Engineer: The target is a YdeI/OmpD-associated family protein from Acidobacteriota.

Target sequence: MADKQTFEAVLEKHPKMDAAGITIPFDVEKVFGKRRVPVVIEINGEQYRTTIAHMGGKYSVHTPKEYRTRAGIAPGERIVITLWQDLEKRSVKLPKDLAKALKTIPEGLKTWEKLSYTTQKERVRSVESAKQPETRIRRIQKIVDSMRPNRANRDDRHSP

Starting minibinder: QEEESEEEMIGMIYFKTWQFRNDLKKAKANGASEEELEEMIRTFRRELRQFIEEELEERRYNQ

Co-folded model of the target and the binder:
């Protein structure tokens, strides 16, 4: 496991789109053991969780406008970045009622943990955005129903 | 109502594509051959496809 990496870089930004990033000046694969690396970056004391990607011969992280504003940085600016591998399993806070519903089905919590962070976040947001209790219950049931074991796997059901 | 993970993926795509286009311009100005430029493009397209596939794979349970 690699420790924190600190380096200087220039913030680069697309002239029109909210698409800005930082090129990482070291060999990420040698330092972290892989080319796609979940990381936390820290600039001016503000942290952001993202993923290093390798394209066009360069390792980069993307920086959305909301983070750039919070960190007080602008395109063209030379900045000091500290980053480290995000070794915490990315997790979404699971509402107690959704968790209880998942426990009612075989391996429900296990199946939930196998979902991507993005999928977990979207489903929790759907539940938490419900304004009426009946709508919330229906959305929880829809999630639970989508995760029930089913008998559609014919390859595992050989007679003999 | 905006989906943050899609915005991050799209932002990275736009950022890397823009950065790559600038790199092609520099390579051409520095005398890169047509063959070298075509290889750069072929490699970038492969890497971009792989990036998108990896991002979408994280969502396969949401089918």
């Amino acid at each position: 496991m690699a420790d924190k990496q600190t380096f200087e870089a220039v913030l680069e930004k697309h002239p029109k789109m909210d698409a800005a990033g930082i090129t990482i000046p070291f060999d990420v694969e040698k330092v972290f053991g892989k080319r796609r690396v979940p990381v936390v970056i820290e600039i001016n004391g503000e942290q952001y969780r993202t993923t290093i990607a390798h394209m066009g011969g360069k390792y980069s992280v993307h920086t959305p406008k909301e983070y750039r504003t919070r960190a007080g940085i602008a395109p063209g600016e030379r900045i000091v970045i500290t980053l480290w591998q995000d070794l915490e399993k990315r997790s979404v806070k699971l509402p107690k009622d959704l968790a209880k519903a998942l426990k009612t089905i075989p391996e429900g919590l296990k199946t939930w943990e196998k979902l991507s962070y993005t999928t977990q976040k979207e489903r929790v947001r759907s539940v938490e955005s419900a304004k009426q209790p009946e709508t919330r219950i229906r959305r929880i049931q829809k999630i639970v129903d989508s995760m029930r074991p089913n008998r559609a796997n014919r390859d595992d059901r050989h007679s003999p | 109502q905006e989906e943050e993970s899609e915005e991050e993926m799209i932002g990275m795509i736009y950022f890397k594509t823009w950065q790559f286009r600038n790199d092609l311009k520099k390579a051409k100005a520095n005398g890169a051959s047509e063959e070298e430029l075509e290889e750069m493009i072929r490699t970038f397209r492969r890497e971009l496809r792989q990036f998108i596939e990896e991002e979408l794979e994280e969502r396969r349970y949401n089918q």

Analyst: All structures and binding effects discussed here are computed, not measured.

Engineer: What happens with the binder changes Q19V, E47D, L48K and Y61E?

Analyst: Q19 hydrogen-bonds to target T23, E47 bonds to the target's G56 backbone, and both E47 and L48 rest against target M55. Y61 has no steady partner. The calculation disfavors this mutant. D47 keeps the old contacts, but V19 and K48 only graze the target, so lost bonding and packing probably explain it.

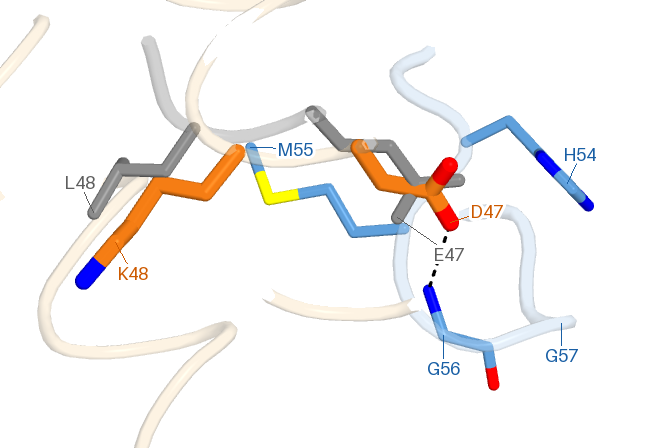
E47D and L48K, with old side chains gray and new ones orange, appear beside target H54, M55, G56 and G57 in blue. Throughout, dashed lines are the polar contacts of just the one model drawn; the discussion ignores those that don't recur across predictions.

Engineer: What about E8N, Y14I and E54L?

Analyst: E8 hydrogen-bonds to target Y48, Y14 lies against target M17, and E54 forms a salt bridge with target R36. This mutant is favored and becomes the best design so far. N8 bonds to target Y48, T50 and H62, I14 nestles among target H14, M17 and A19, and L54 still touches R36. Richer bonding and broader packing may both help, though no change is isolated.

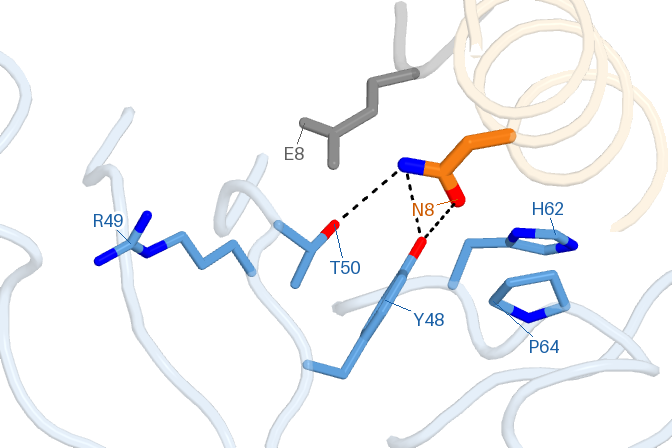
E8N is shown with target Y48, T50 and H62.

Engineer: With those carried forward, how do E2V, L48G, E55Y and E58L fare?

Analyst: E2 has no regular contact, L48 touches target M55, and E55 and E58 pair with target R36. The combination is disfavored. The binder shifts and V2 reaches target Y48, but G48 hardly meets M55 and the R36 salt bridges vanish, plausibly outweighing that gain.

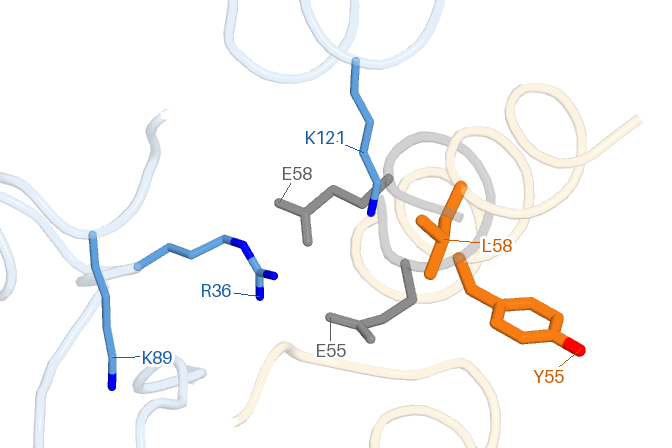
E58L and E55Y appear with target R36, K89 and K121.

Engineer: And I14L, W18L, F44H and Q63D?

Analyst: I14 contacts target H14, M17 and A19, W18 covers target E12 through P15, and F44 touches target M55. Q63 is unengaged. The calculation strongly disfavors this set. L14 keeps only M17, L18 keeps only H14, and H44 loses contact. A new salt bridge from D63 to target R90 apparently cannot replace so much packing.

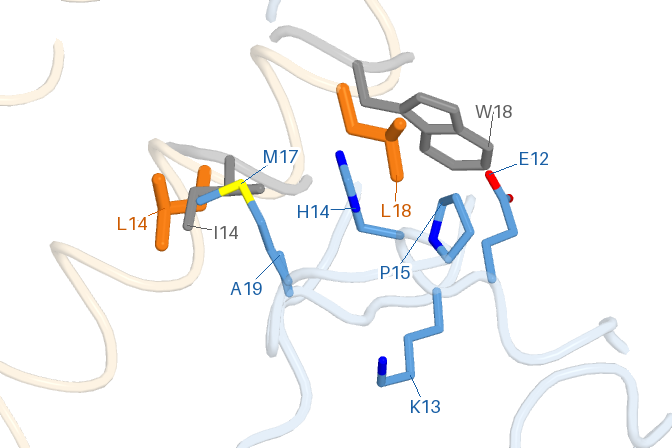
W18L and I14L are drawn with target E12 through P15, M17 and A19.

Engineer: What do N8A, G11A, K16R and Y61E do?

Analyst: N8 bonds to target Y48, T50 and H62, while G11 skims target A19 and H62. K16 bonds to the target's M55 backbone and S60, and Y61 now leans on target Y117 and K121. This mutant is disfavored. A11 adds packing and R16 retains those bonds, so the likelier costs are A8 dropping its hydrogen bonds and E61 disengaging.

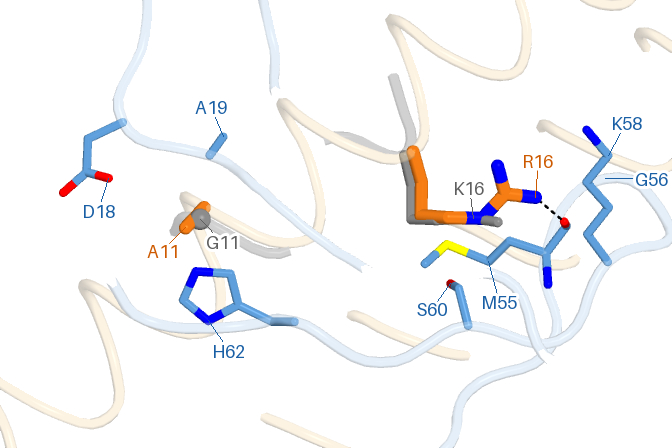
K16R and G11A appear with target A19, M55, S60 and H62.

Engineer: How about F15W, Q19V and Y61A?

Analyst: F15 sits on target E12 and A19 through G21, Q19 bonds to target E12 and T23, and Y61 meets target Y117 and K121. The calculation disfavors the mutant. W15 extends to target I22 and S60, but V19 cannot make the glutamine's bonds and A61 loses contact. Binder D23 also loses its salt bridge to target K58. These losses may mask any benefit from the larger ring.

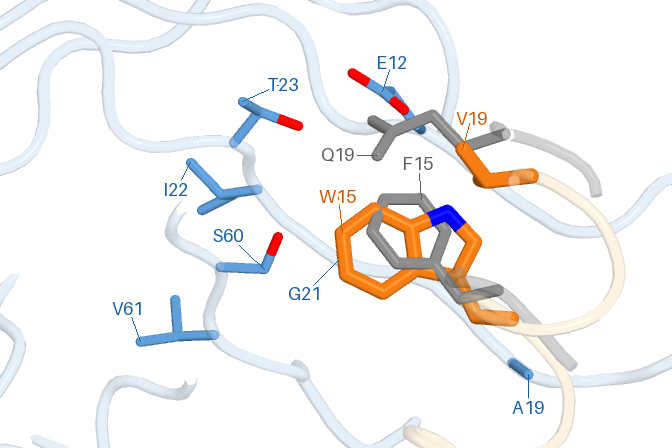
F15W and Q19V are shown with target E12, G21, I22, T23 and S60.

Engineer: Suppose the changes are G11N, K16L and F44N.

Analyst: G11 skims target A19 and H62, K16 bonds to target M55 and S60, and F44 rests on M55. The result is disfavored. N11 gains a bond to the target's D18 backbone, but L16 offers only packing, N44 scarcely reaches M55, and binder N8 releases target Y48 and T50. The lost hydrogen bonds probably contribute.

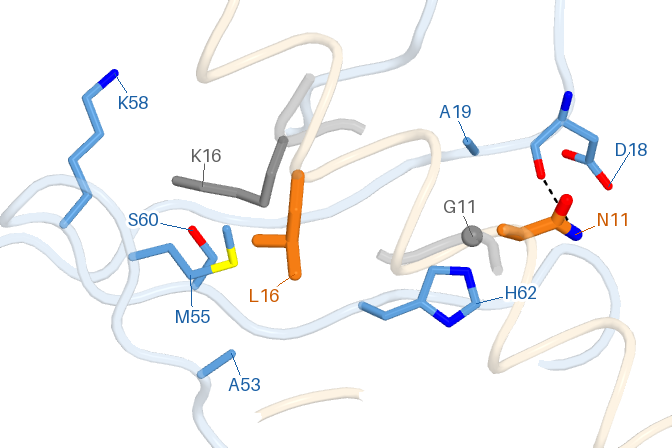
K16L and G11N appear with target D18, A19, M55, S60 and H62.

Engineer: What comes of M12H, F15H and E47N?

Analyst: M12 contacts target M55, V61 and H62, F15 covers the patch around target G21, and E47 meets target M55 and G56. This mutant is strongly disfavored. No reliable binding arrangement is predicted, so contacts cannot explain it. One guess is that histidine is too small and polar for position 15.

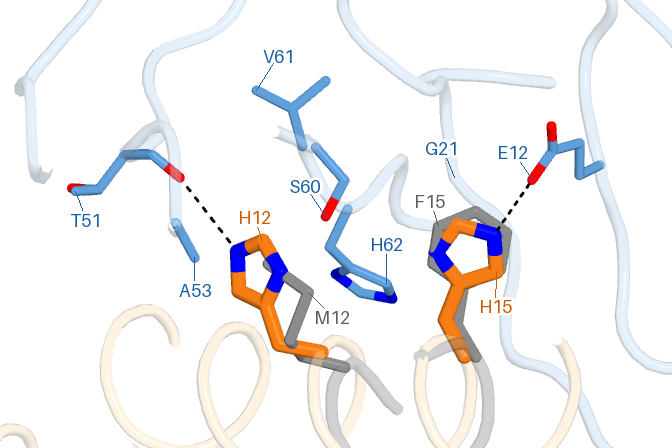
M12H and F15H are drawn with target E12, G21, V61 and H62.

Engineer: And E2L, K16Q, E47R and Q63N?

Analyst: K16 bonds to target M55 and S60, and E47 to target G56, while E2 and Q63 lack partners. The calculation disfavors these changes. L2 and N63 stay free, and Q16 and R47 actually add hydrogen bonds. However, R47 lies near target R35, so charge repulsion may be responsible.

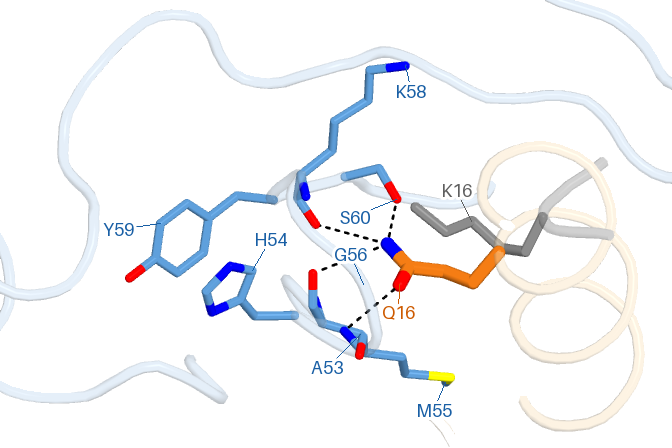
K16Q is shown with target A53, M55, K58 and S60.

Engineer: Where do E47Q, E55Y and Y61W lead?

Analyst: E47 meets target M55 and G56, E55 pairs with target R36, and Y61 touches target Y117 and K121. The mutant is disfavored. Q47 preserves its contacts, whereas neither Y55 nor W61 settles against the target. The missing salt bridge and packing are plausible causes.

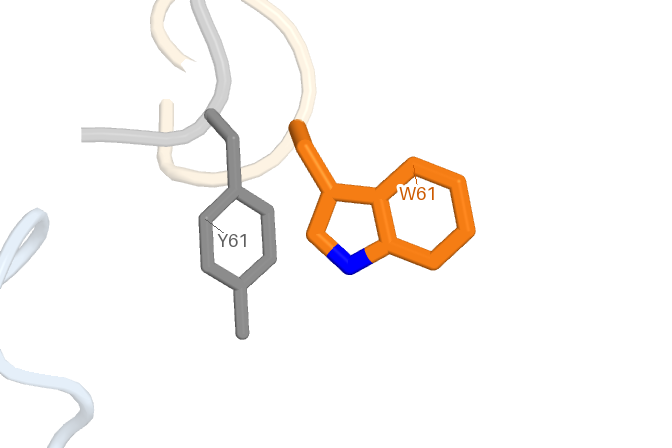
Y61W is shown with the old binder overlaid on the new pose and no target residue near enough to draw.

Engineer: What about M12H, F15W, K16R and E47D?

Analyst: M12 touches target M55, V61 and H62, and F15 covers target E12 and A19 through G21. K16 bonds to target M55 and S60, and E47 to target G56. The calculation favors this mutant, making it the best design so far. H12 keeps its packing and bonds to target S60. W15 spreads onto target K13, I22 and S60 and bonds to the E12 backbone. R16 bonds to the backbones of M55 and G56, and D47 preserves the old contacts.

Each change has also appeared in a disfavored mutant, so context seems to matter. Perhaps H12 takes over S60 as R16 turns toward G56, but none earns the credit alone.

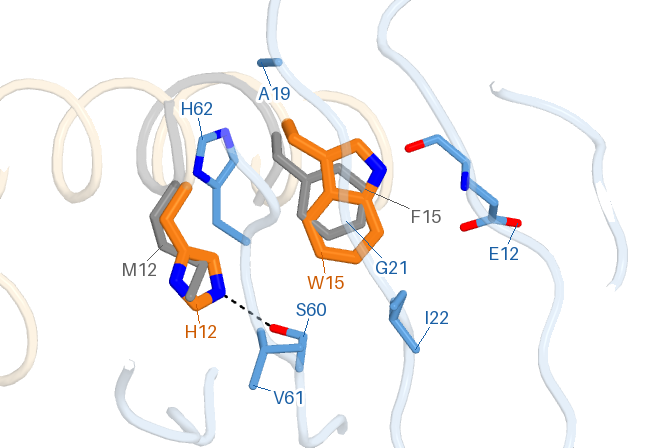
F15W and M12H appear with target E12, I22, S60, V61 and H62.

Engineer: Building on that design, what do N30A, E58D and Y61A do?

Analyst: E58 pairs with target R36, while N30 and, in this design, Y61 have no lasting contact. The calculation is essentially indifferent, so the changes are not kept. A30 stays free, A61 brushes target T118, and D58 maintains the salt bridge, suggesting that charge matters more than length there.

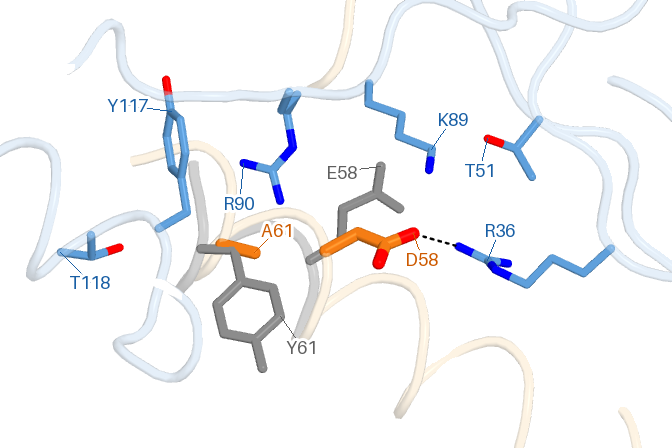
Y61A and E58D are drawn with target R36, Y117 and T118.

Engineer: How do D23N, F44Y and Q63A fare?

Analyst: D23 forms a salt bridge with target K58, F44 lies against target M55 and G56, and Q63 is free. This set is disfavored. Y44 keeps the packing and A63 stays free, but N23 loses the bridge, the binder shifts, and its R16 no longer bonds to G56. Either the lost charge or the added hydroxyl could be responsible.

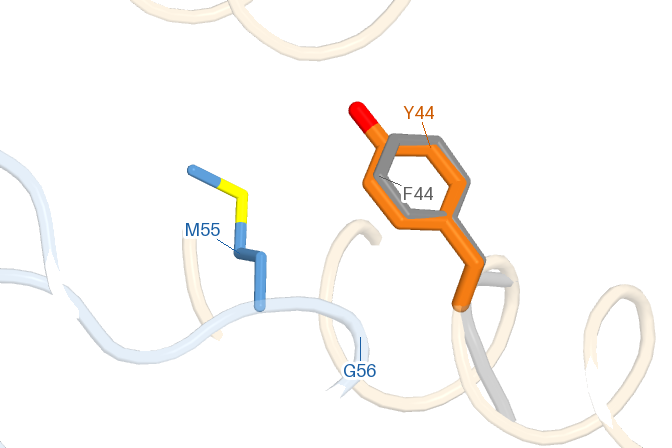
F44Y appears with target M55 and G56, with the old binder overlaid on the new pose.

Engineer: And E4R, R16K, F44Y and L48I?

Analyst: E4 is unengaged, R16 and F44 both contact target M55 and G56, and L48 now only grazes M55. The calculation disfavors the mutant. R4 pairs with target E66, and Y44 and I48 both meet M55, but K16 lacks the arginine's backbone bonds and binder W15 loses its bond to target E12. Those losses may explain it, though Y44 remains a suspect.

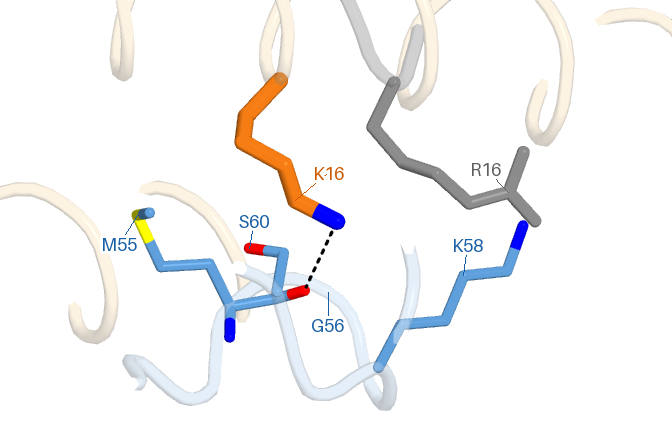
R16K is shown with target M55, G56, K58 and S60.

Engineer: What happens with Q1M, D23A and F44Y?

Analyst: Q1 has no partner, D23 pairs with target K58, and F44 covers target M55 and G56. This combination is disfavored. M1 and A23 make no steady contact, Y44 touches only M55, and binder R16 again loses its G56 bond. That loss accompanies every F44Y mutant, hinting that tyrosine disturbs this site, although the missing salt bridge may also count.

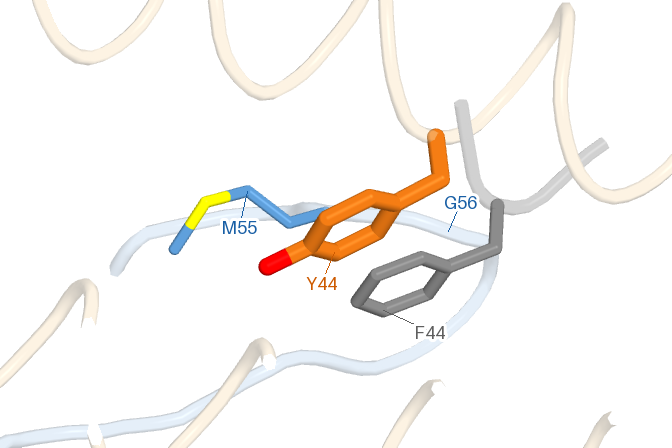
F44Y is drawn beside target M55 and G56.

Engineer: How about W15F, E58D and Y61E?

Analyst: W15 covers the patch around target G21 and bonds to target E12, E58 pairs with target R36, and Y61 is free. The mutant is neither clearly favored nor disfavored, and is not adopted. F15 covers less and loses the bond, D58 keeps the bridge, and E61 touches target Y117. Phenylalanine therefore seems adequate at position 15 in this setting.

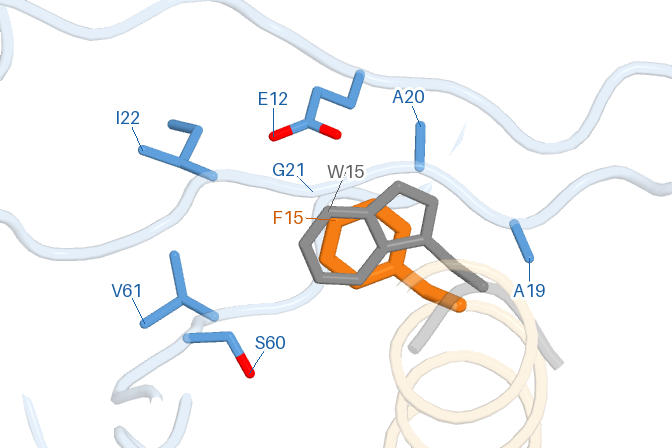
W15F appears with target E12, A19 through I22, and S60.

Engineer: And Q1S, F51Y, Y61A and N62S?

Analyst: Of these, only F51 has steady partners, target A53 and M55. The calculation rates the mutant about level, so the best design so far stands. Y51 keeps the same packing, which probably explains the tie. S1 stays free, while A61 meets target Y117 and S62 brushes it, without evident gain.

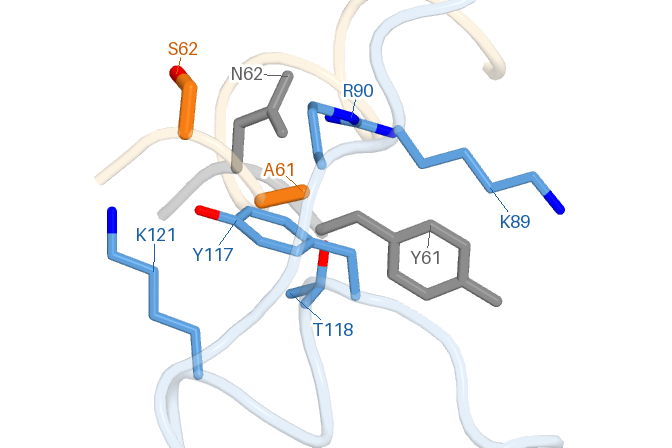
Y61A and N62S are shown with target Y117, T118 and K121.

Engineer: Which design is best overall?

Analyst: It carries E8N, M12H, Y14I, F15W, K16R, E47D and E54L. The calculation favors it over the start and predicts its interface with confidence.

Final sequence: QEEESEENMIGHIIWRTWQFRNDLKKAKANGASEEELEEMIRTFRRDLRQFIELELEERRYNQ

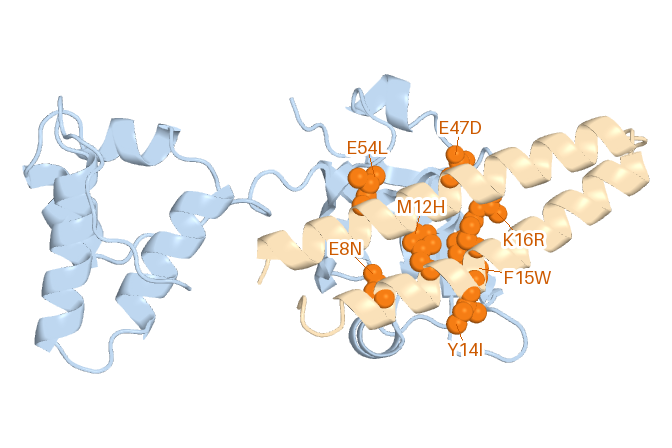
The whole final complex shows the target in pale blue and the binder in pale orange, with side chains that differ from the start as orange spheres.

Engineer: What does this target want from a binder?

Analyst: Because the changes come in groups, single-position preferences are inferences. On the binder's first helix, the predictions favor isoleucine at 14, tryptophan or phenylalanine at 15, and tryptophan at 18, packing along the target's E12 to I22 stretch. Polar partners surround them: N8 for target Y48 and H62, H12 for target S60, R16 for the target's M55 and G56 backbone, Q19 for target E12 and T23, and D23 for target K58.

On the second helix, they favor phenylalanine at 44, an acid at 47, and phenylalanine or tyrosine at 51 around target M55, with L54 and acids at 55 and 58 facing target R36.

They argue against combinations that shrink W18, put histidine at 15, replace F44, bring a positive charge near target R35, or strip the polar groups from binder positions 8, 16, 19, 23, 55 and 58. New contacts at the binder's ends do not appear to repay those losses.